Side-chain changes in a minibinder for an NlpC/P60 domain protein

The binder covers a surface made mostly of loops, together with parts of the neighbouring helices and a strand. This surface presents two tryptophans, a glycine-containing loop and several polar side chains. It belongs to an NlpC/P60 domain-containing protein from Streptosporangiaceae, and the sequence used may be just one domain of that protein. All structures here are computer models, and every effect on binding is predicted from them rather than measured.

Target sequence: MALMAEASATMKPTKSALQQAKAKRAIEVARNQLGDPYVWGATGPGAFDCSGLVQFAWRKAGVALPRTTWSMLSAVKKKVSLSHLEPGDLIFTDSGGHVGMYLGHDKVIAAPHTGAVVRIDSLSGYWSSSFVAAVRPGV

Starting binder, 65 residues: MTEDEKDDATMRIARKYHDLLLAGKISRKEAVRRAREALKREYPELYAELKRKGLIKAVFYHLSQ

Predicted complex (target, then binder):
């Protein structure tokens, strides 16, 4: 909450609070998919590729994202640096070809690759060292 | 083209060469090469846009790994 307005403003949700509520919902949806298989081209339910997982989760939160990682990078206007990640932010790696969602607390959820399942990784390591960009949906 | 049409085009091309790769008919390196050539041939304006944005590698990431 960056808004320092009068009491009347504190009686209404800020745009930041509304975005955070959507991000919380998207995170809840994504967590419910833990253990679902990675399948290239899949958009759920029951199986996902990397962009399909985050698209599915954010759609359930009321935010339509494009199908592919490269379209998401183009379409989502709010860009975010690695040091300013917030829960729900989408993190892109591998020249923009791979995507996960930040959960807060050094955690990233993703559908990683064929042969794996939806899982949570540490932000520290691959996600930070291979970081290309991040975006904030729902703004 | 709409963003949905661009996504559909790139995914259709990637799927074609991924299927050949999984069938053992071409190598991964050849699949990526042919997919890039097909995108350039079939959708030259989209290819130029993606190249300007530095996104060609992203489009075929699944195929290249």
């Amino acid at each position: 909450m960056a808004l320092m307005a009068e009491a009347s403003a504190t009686m209404k949700p800020t745009k930041s609070a509304l975005q955070q509520a959507k991000a919380k919902r998207a995170i809840e949806v994504a967590r419910n998919q833990l253990g679902d298989p990675y399948v290239w081209g899949a958009t759920g339910p029951g199986a996902f590729d990397c962009s399909g997982l985050v698209q599915f989760a954010w759609r359930k939160a009321g935010v339509a994202l494009p199908r592919t990682t490269w379209s998401m990078l183009s379409a989502v206007k709010k860009k975010v640096s690695l040091s300013h990640l917030e829960p729900g932010d989408l993190i892109f790696t591998d020249s923009g070809g791979h995507v996960g969602m930040y959960l807060g607390h050094d955690k990233v959820i993703a559908a990683p690759h064929t042969g794996a399942v939806v899982r949570i990784d540490s932000l520290s390591g691959y996600w930070s060292s291979s970081f290309v960009a991040a975006v904030r949906p729902g703004v | 083209m709409t963003e949905d049409e661009k996504d559909d085009a790139t995914m259709r091309i990637a799927r074609k060469y991924h299927d050949l790769l999984l069938a053992g008919k071409i190598s991964r390196k050849e699949a990526v090469r042919r997919a890039r050539e097909a995108l350039k041939r079939e959708y030259p304006e989209l290819y130029a846009e993606l190249k300007r944005k530095g996104l060609i590698k992203a489009v075929f990431y699944h195929l290249s790994q």

In the starting model, the binder's Lys6 and Thr10 (helix 1), Leu50 (helix 3), and Leu55 and Val59 (helix 4) gather around target Trp70. Its Ala14, Arg15, His18 and His62 lie against target Trp40. Binder Asp7 and Met11 meet target Arg67 and Thr68, while binder Lys57, Ala58 and Tyr61 cover the target's stretch from Asp94 to His98. Each step alters the binder and compares the result with the best design so far.

The first step changes Glu3 to Lys, and predicted binding is about the same. Glu3, early in helix 1, only grazes target Trp70 and Ser71, and the lysine rests against target Ala75. This position seems peripheral enough to tolerate a reversal of charge. The starting design is retained.

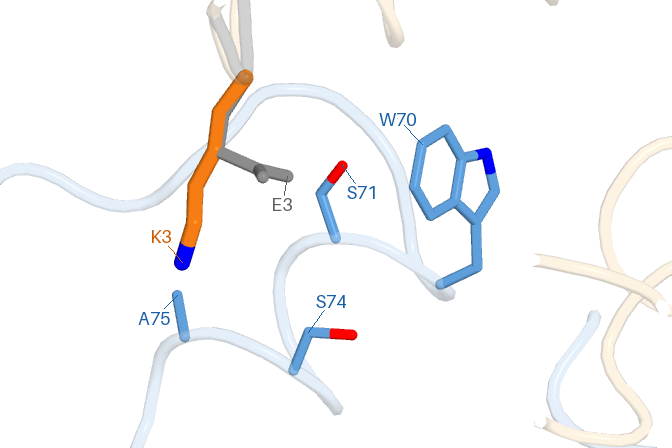
Glu3 to Lys near target Trp70, Ser71 and Ala75, with the old side chain in gray, the new one in orange and target residues in blue. The close-ups each come from a single predicted structure, whose polar contacts are dashed; the description keeps to bonds found in a majority of the models.

With Asp7 changed to Glu, predicted binding is weaker. The aspartate hydrogen-bonds to the backbone of target Arg67 and to the side chains of Thr68 and Ser71. Glutamate keeps these bonds and also reaches target Pro66, Trp70 and the Thr68 backbone, so lost bonds do not explain the result. The longer, more flexible side chain may fit the site less comfortably. Asp7 stays.

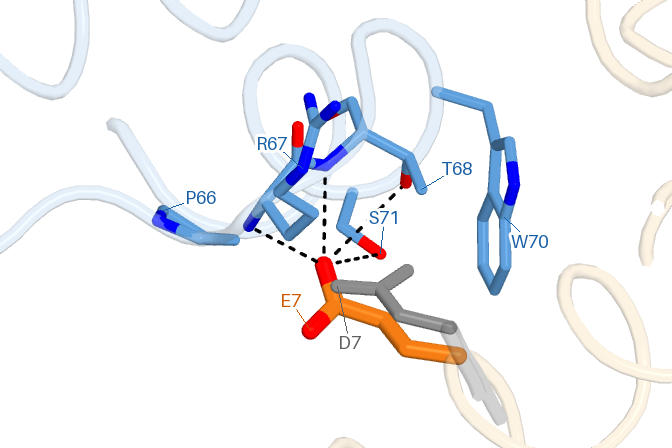
Asp7 to Glu beside target Pro66, Arg67, Thr68, Trp70 and Ser71.

Changing Leu55 to Phe in helix 4 makes predicted binding stronger. Leucine lies against target Trp70, whereas phenylalanine touches both Trp70 and Leu73. Binder Met11 also gains contact with target Trp40. The broad ring probably covers more of the nonpolar patch, and this variant becomes the best design so far.

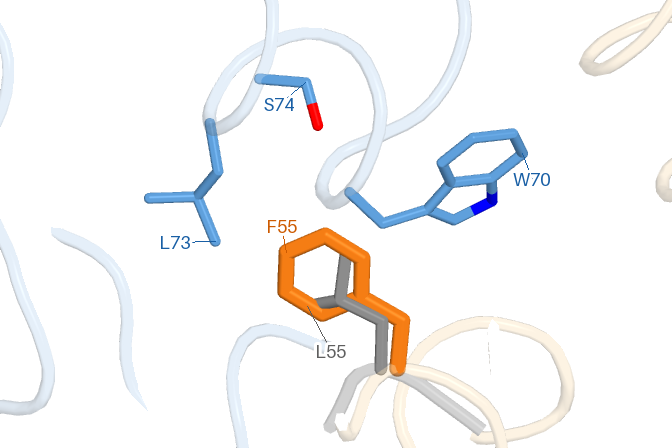
Leu55 to Phe with target Trp70, Leu73 and Ser74.

The next step, Ala58 to Val, gives much weaker predicted binding. Ala58 sits in helix 4 directly against target Gly96, and valine extends the contact to Ser95 and Gly97. Glycine has no side chain, so the helix can approach closely here, and a branched residue may crowd the target's backbone. Alanine is kept.

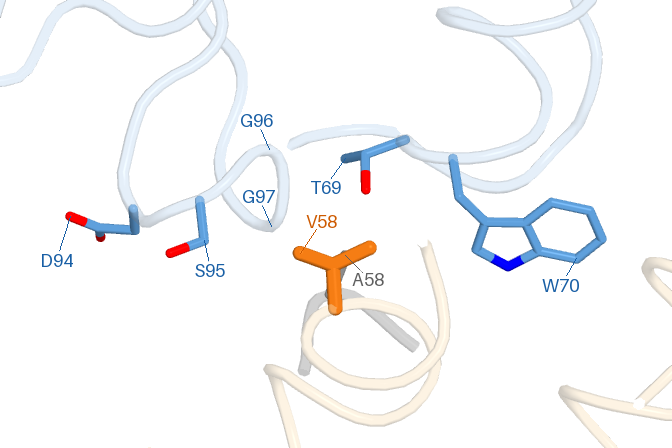
Ala58 to Val facing target Ser95, Gly96 and Gly97.

When Thr10 changes to Leu, predicted binding is far weaker. The threonine, in helix 1, rests on target Trp70. The leucine variant yields no reliable model of the complex, so its contacts are unknown. Leucine often suits a tryptophan surface, but there may be too little room for it here. The change is dropped.

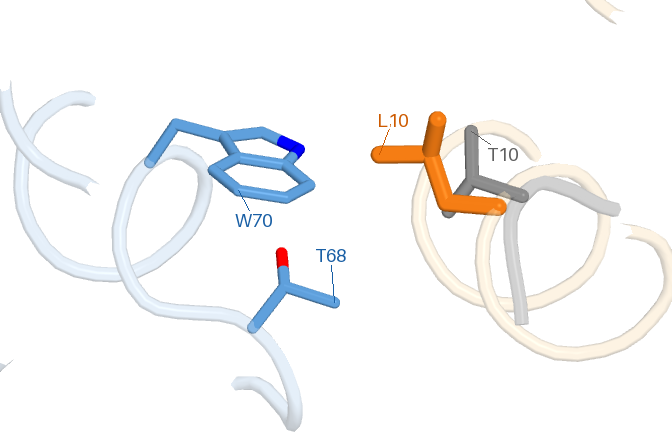
Thr10 to Leu near target Thr68 and Trp70.

Arg15 to Met and Val59 to Trp are made together, and predicted binding is much weaker. Before the changes, Arg15 in helix 1 touches target Trp40 and Val59 in helix 4 touches target Trp70. Afterwards the binder cannot be placed with confidence. Either the lost charge or the added bulk could be responsible, and neither change is kept.

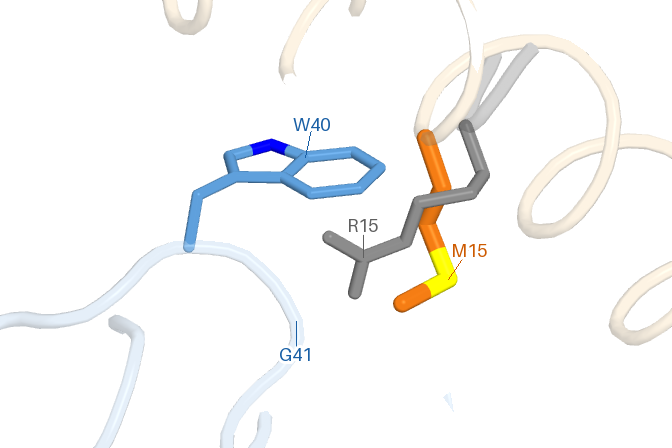
Arg15 to Met beside target Trp40 and Gly41.

Leu50 to Asn leaves predicted binding far weaker. Leu50 brings a nonpolar side chain from helix 3 to target Trp70, and the variant has no dependable bound arrangement. An amide needs hydrogen-bond partners and is probably a poor substitute among these nonpolar neighbours. Leucine remains in place.

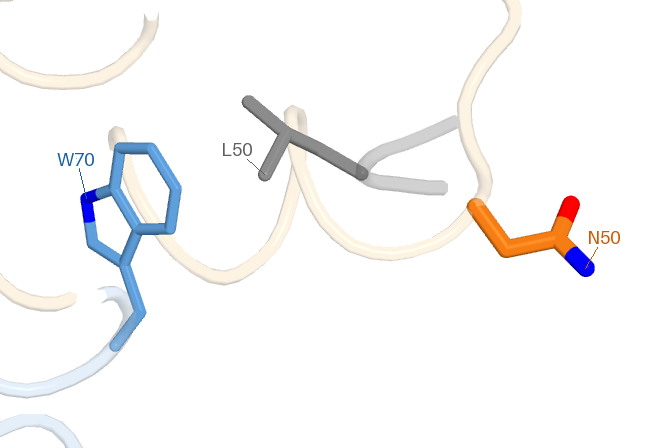
Leu50 to Asn near target Trp70, with the variant superimposed on the earlier design's pose.

The following step pairs Asp7 to Tyr with Val59 to Ala, and predicted binding is much weaker. Tyrosine hydrogen-bonds to target Arg67 but lacks the aspartate's bonds to target Thr68, Ser71 and the Arg67 backbone. Alanine still touches target Trp70, though with less surface to offer. Binder Glu3 picks up a bond to target Ser71, while binder Met11 loses target Thr68. The two changes cannot be judged separately, and both are discarded.

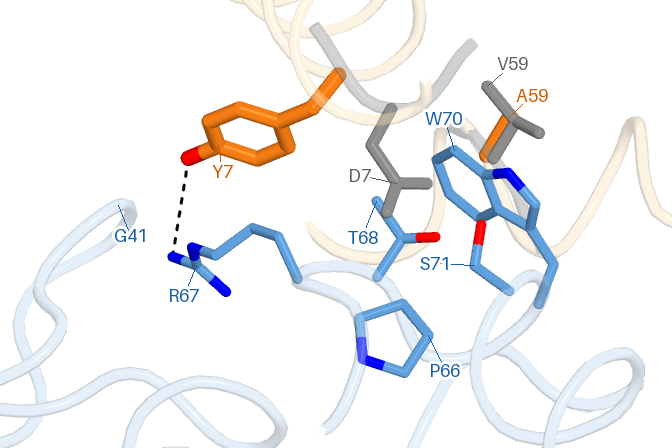
Asp7 to Tyr and Val59 to Ala with target Arg67, Thr68, Trp70 and Ser71.

Combining Lys53 to Met with Ala58 to Val makes predicted binding far weaker. Position 53, in helix 3, only brushes target Ser74 with either side chain. Valine meets target Ser95 as well as Gly96, and the binder loses the contacts of Phe55 with target Leu73 and of Tyr61 with target His98. Since Ala58 to Val is unfavorable alone, it could account for the result. The pair is set aside.

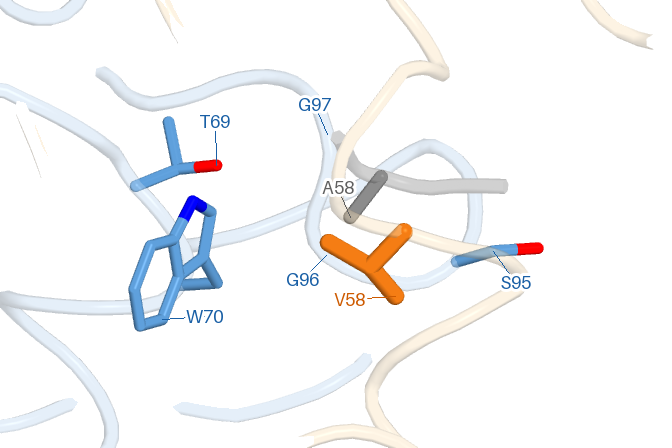
Ala58 to Val against target Ser95, Gly96 and Gly97.

After Asp7 to Gly and Glu37 to Ser, predicted binding is much weaker. Glycine gives up the aspartate's hydrogen bonds and only skims target Thr68 and Trp70. Position 37, in helix 2, has no consistent contact with the target in either form. Binder His62 gains contact with target Cys50 and a bond to the target's Gly97 backbone. Removing Asp7 is the likelier cause, although it is not isolated here. Neither change is carried forward.

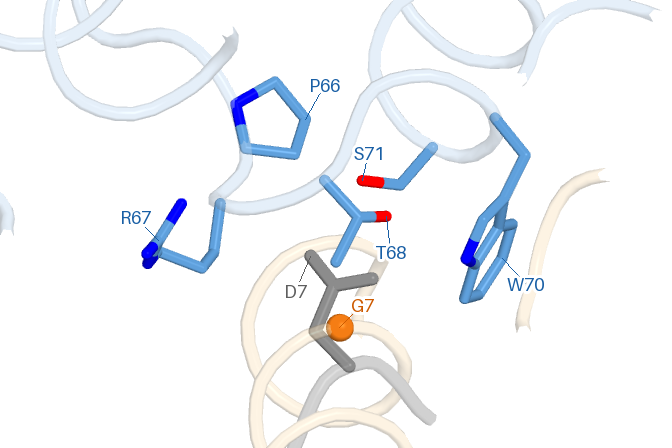
Asp7 to Gly near target Arg67, Thr68, Trp70 and Ser71.

His18 to Arg, in helix 1, results in stronger predicted binding. Both side chains lie against target Trp40, and the only other difference is that binder Tyr61 loses target His98, so the contacts do not explain the gain. Arginine's long chain and flat, positively charged end may suit the tryptophan ring better than histidine does. The best design so far now carries Phe55 and Arg18.

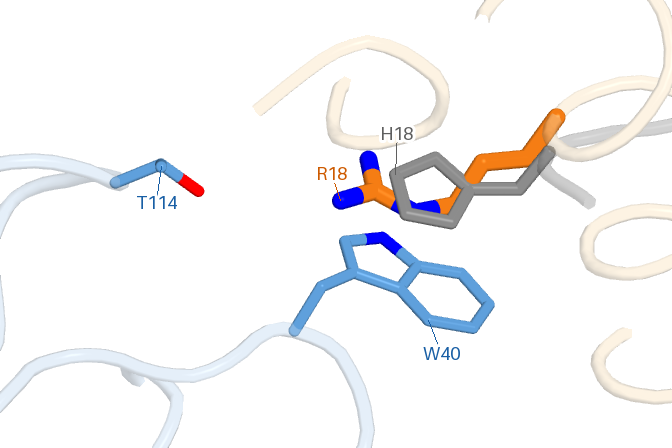
His18 to Arg with target Trp40 and Thr114.

Leu50 to Ile and Tyr61 to Thr come in one step, and predicted binding is stronger. Isoleucine keeps the contact with target Trp70. In helix 4, tyrosine lies along target Asp94 and Gly97 and hydrogen-bonds to Asp94, whereas threonine simply bonds to the Asp94 backbone. New hydrogen bonds link binder Arg18 to target Thr114, and binder Gln65 to target Tyr38 and the Gly97 backbone. The smaller residue may let the binder's tail settle closer, but neither change can be credited alone. Both join the best design so far.

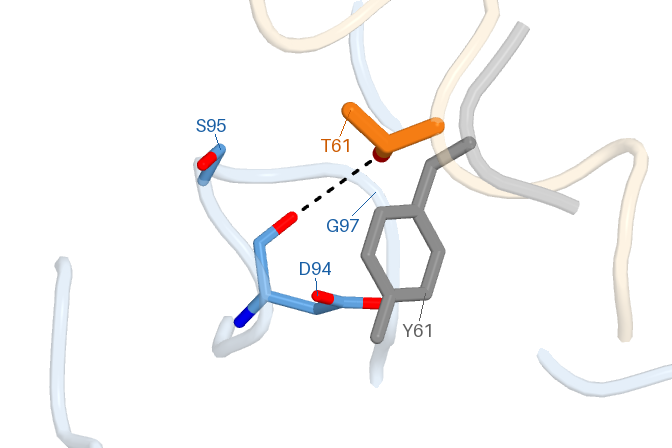
Tyr61 to Thr beside target Asp94, Ser95 and Gly97.

Predicted binding with Val59 changed to Asn is far weaker. Valine presses against target Trp70, and the asparagine variant has no trustworthy placement on the target. The side chains are similar in size, which suggests that the loss of nonpolar character matters. Valine is retained.

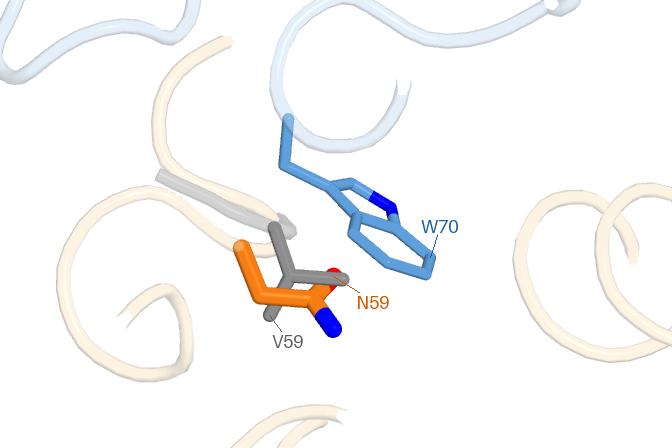
Val59 to Asn next to target Trp70.

Changing Arg18 to Ala produces much weaker predicted binding. Alanine still touches target Trp40 but cannot form the arginine's hydrogen bond to target Thr114. Binder Lys57 gains contact with target Ser95, and binder Thr61 with target Asp94 and Gly97, without making up the difference. The arginine's reach and polar end both seem useful, and it stays.

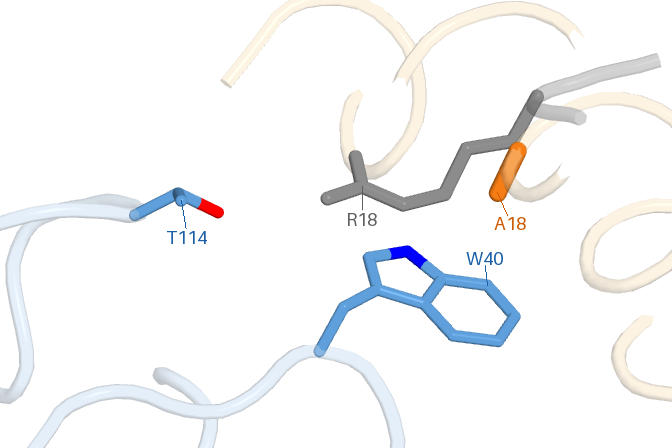
Arg18 to Ala with target Trp40 and Thr114.

With Ile50 to Leu and Phe55 to Glu together, predicted binding is far weaker. Leucine maintains the contact with target Trp70. Phenylalanine by this stage covers target Trp70, Leu73 and Ser74, while glutamate makes only glancing contact with Trp70 and Ser74. The backbone bond between binder Gln65 and target Thr114 also disappears. Because earlier designs accommodate Leu50, the charge on a nonpolar patch is the more likely cause. Both changes are dropped.

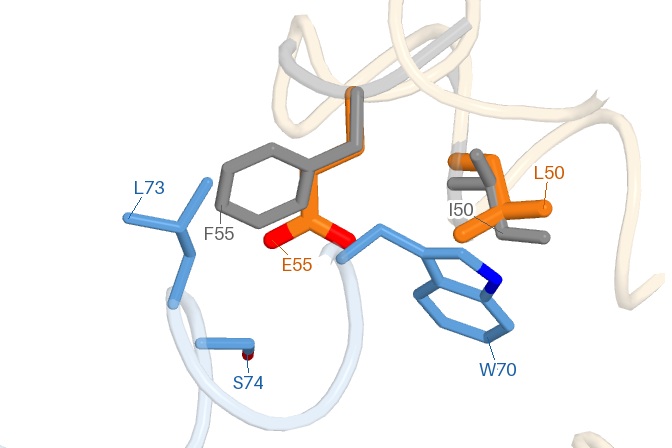
Ile50 to Leu and Phe55 to Glu facing target Trp70, Leu73 and Ser74.

Thr10 to Gln leads to much weaker predicted binding. Glutamine keeps the contact with target Trp70 and adds a hydrogen bond to it, but the neighbouring binder Asp7 loses its bonds to target Thr68 and Ser71. Taken with the leucine result, this suggests that a larger side chain here disturbs the seating of helix 1. Threonine is kept.

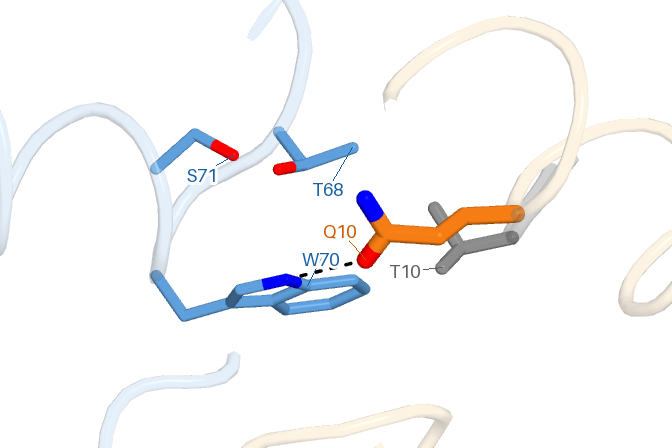
Thr10 to Gln near target Thr68, Trp70 and Ser71.

Phe55 to Gly is then combined with Leu63 to Arg, and predicted binding is far weaker. Glycine removes the ring that covers target Trp70, Leu73 and Ser74, and may also loosen helix 4. Leu63, in the same helix, has only marginal contact with target Trp40. The variant's position on the target is uncertain, so the loss of the ring is a plausible but unconfirmed cause. The pair is discarded.

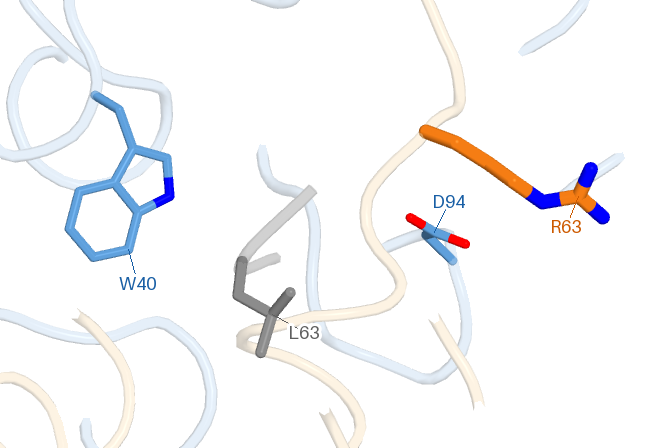
Leu63 to Arg near target Trp40 and Asp94, with the variant superimposed on the earlier design's pose.

For Asp7 to Ile, predicted binding is much weaker. No reliable complex emerges, and isoleucine has no group that could replace the aspartate's bonds to target Arg67, Thr68 and Ser71. The result agrees with the other changes here in pointing to a need for a short hydrogen-bond acceptor. Asp7 remains.

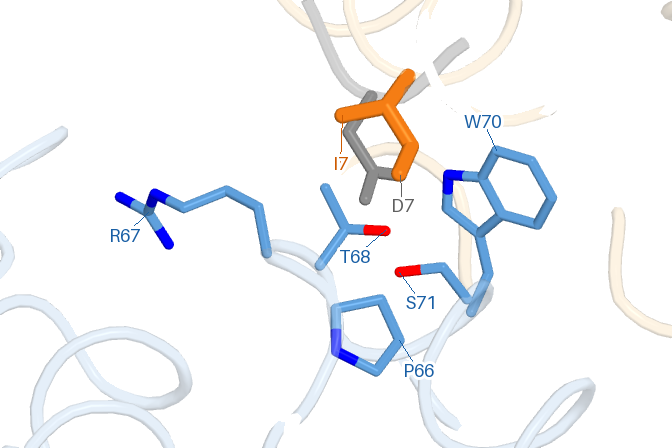
Asp7 to Ile beside target Arg67, Thr68, Trp70 and Ser71.

Changing Arg15 to Tyr makes predicted binding far weaker. Tyrosine touches target Trp40 as arginine does, but the backbone bond from binder Gln65 to target Thr114 is lost. The local contacts do not account for so large an effect. Arginine's positive charge beside the tryptophan ring may matter, since the methionine tried earlier also lacks it. The change is not kept.

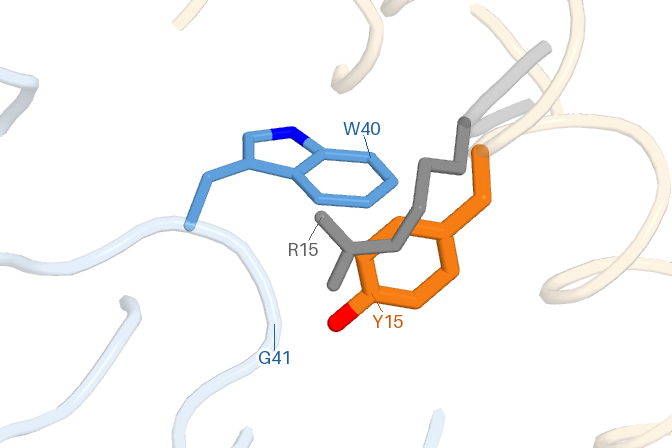
Arg15 to Tyr with target Trp40 and Gly41.

The best design overall carries His18 to Arg, Leu50 to Ile, Leu55 to Phe and Tyr61 to Thr. Its predicted binding is far stronger than that of the starting design, and its interface is modelled with confidence.

Final binder sequence: MTEDEKDDATMRIARKYRDLLLAGKISRKEAVRRAREALKREYPELYAEIKRKGFIKAVFTHLSQ

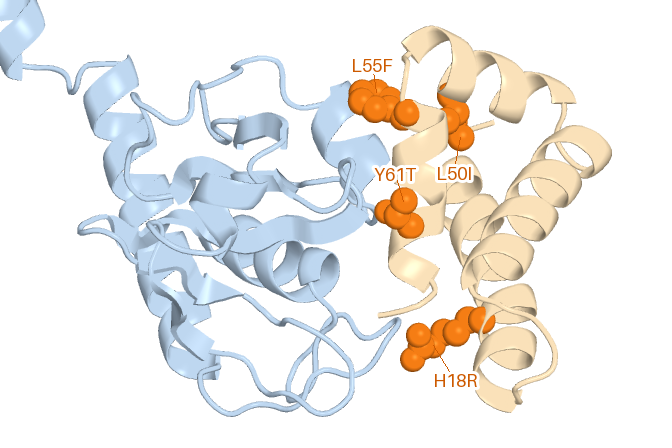
The whole final complex, with the target in pale blue, the binder in pale orange and the side chains that differ from the start as orange spheres.

The predictions favor a binder that covers both target tryptophans. Around target Trp70 they favor nonpolar side chains: Ile or Leu at binder position 50, Val at 59, and Phe at 55, which also reaches target Leu73. Binder position 10 does best with the compact Thr. At target Trp40 they favor Arg at binder positions 15 and 18, alongside the untested Met11, Ala14 and His62.

The favored polar anchor is binder Asp7, bonded to target Arg67, Thr68 and Ser71. In helix 4, the predictions favor Ala58 against target Gly96 and, in combination with Ile50, Thr61 against the target's Asp94 backbone. In that arrangement binder Gln65 bonds to target Tyr38, Gly97 and Thr114. The predictions argue against extra bulk at binder positions 10 and 58, polar or charged side chains at 50, 55 and 59, and replacing Asp7 or the arginines at 15 and 18.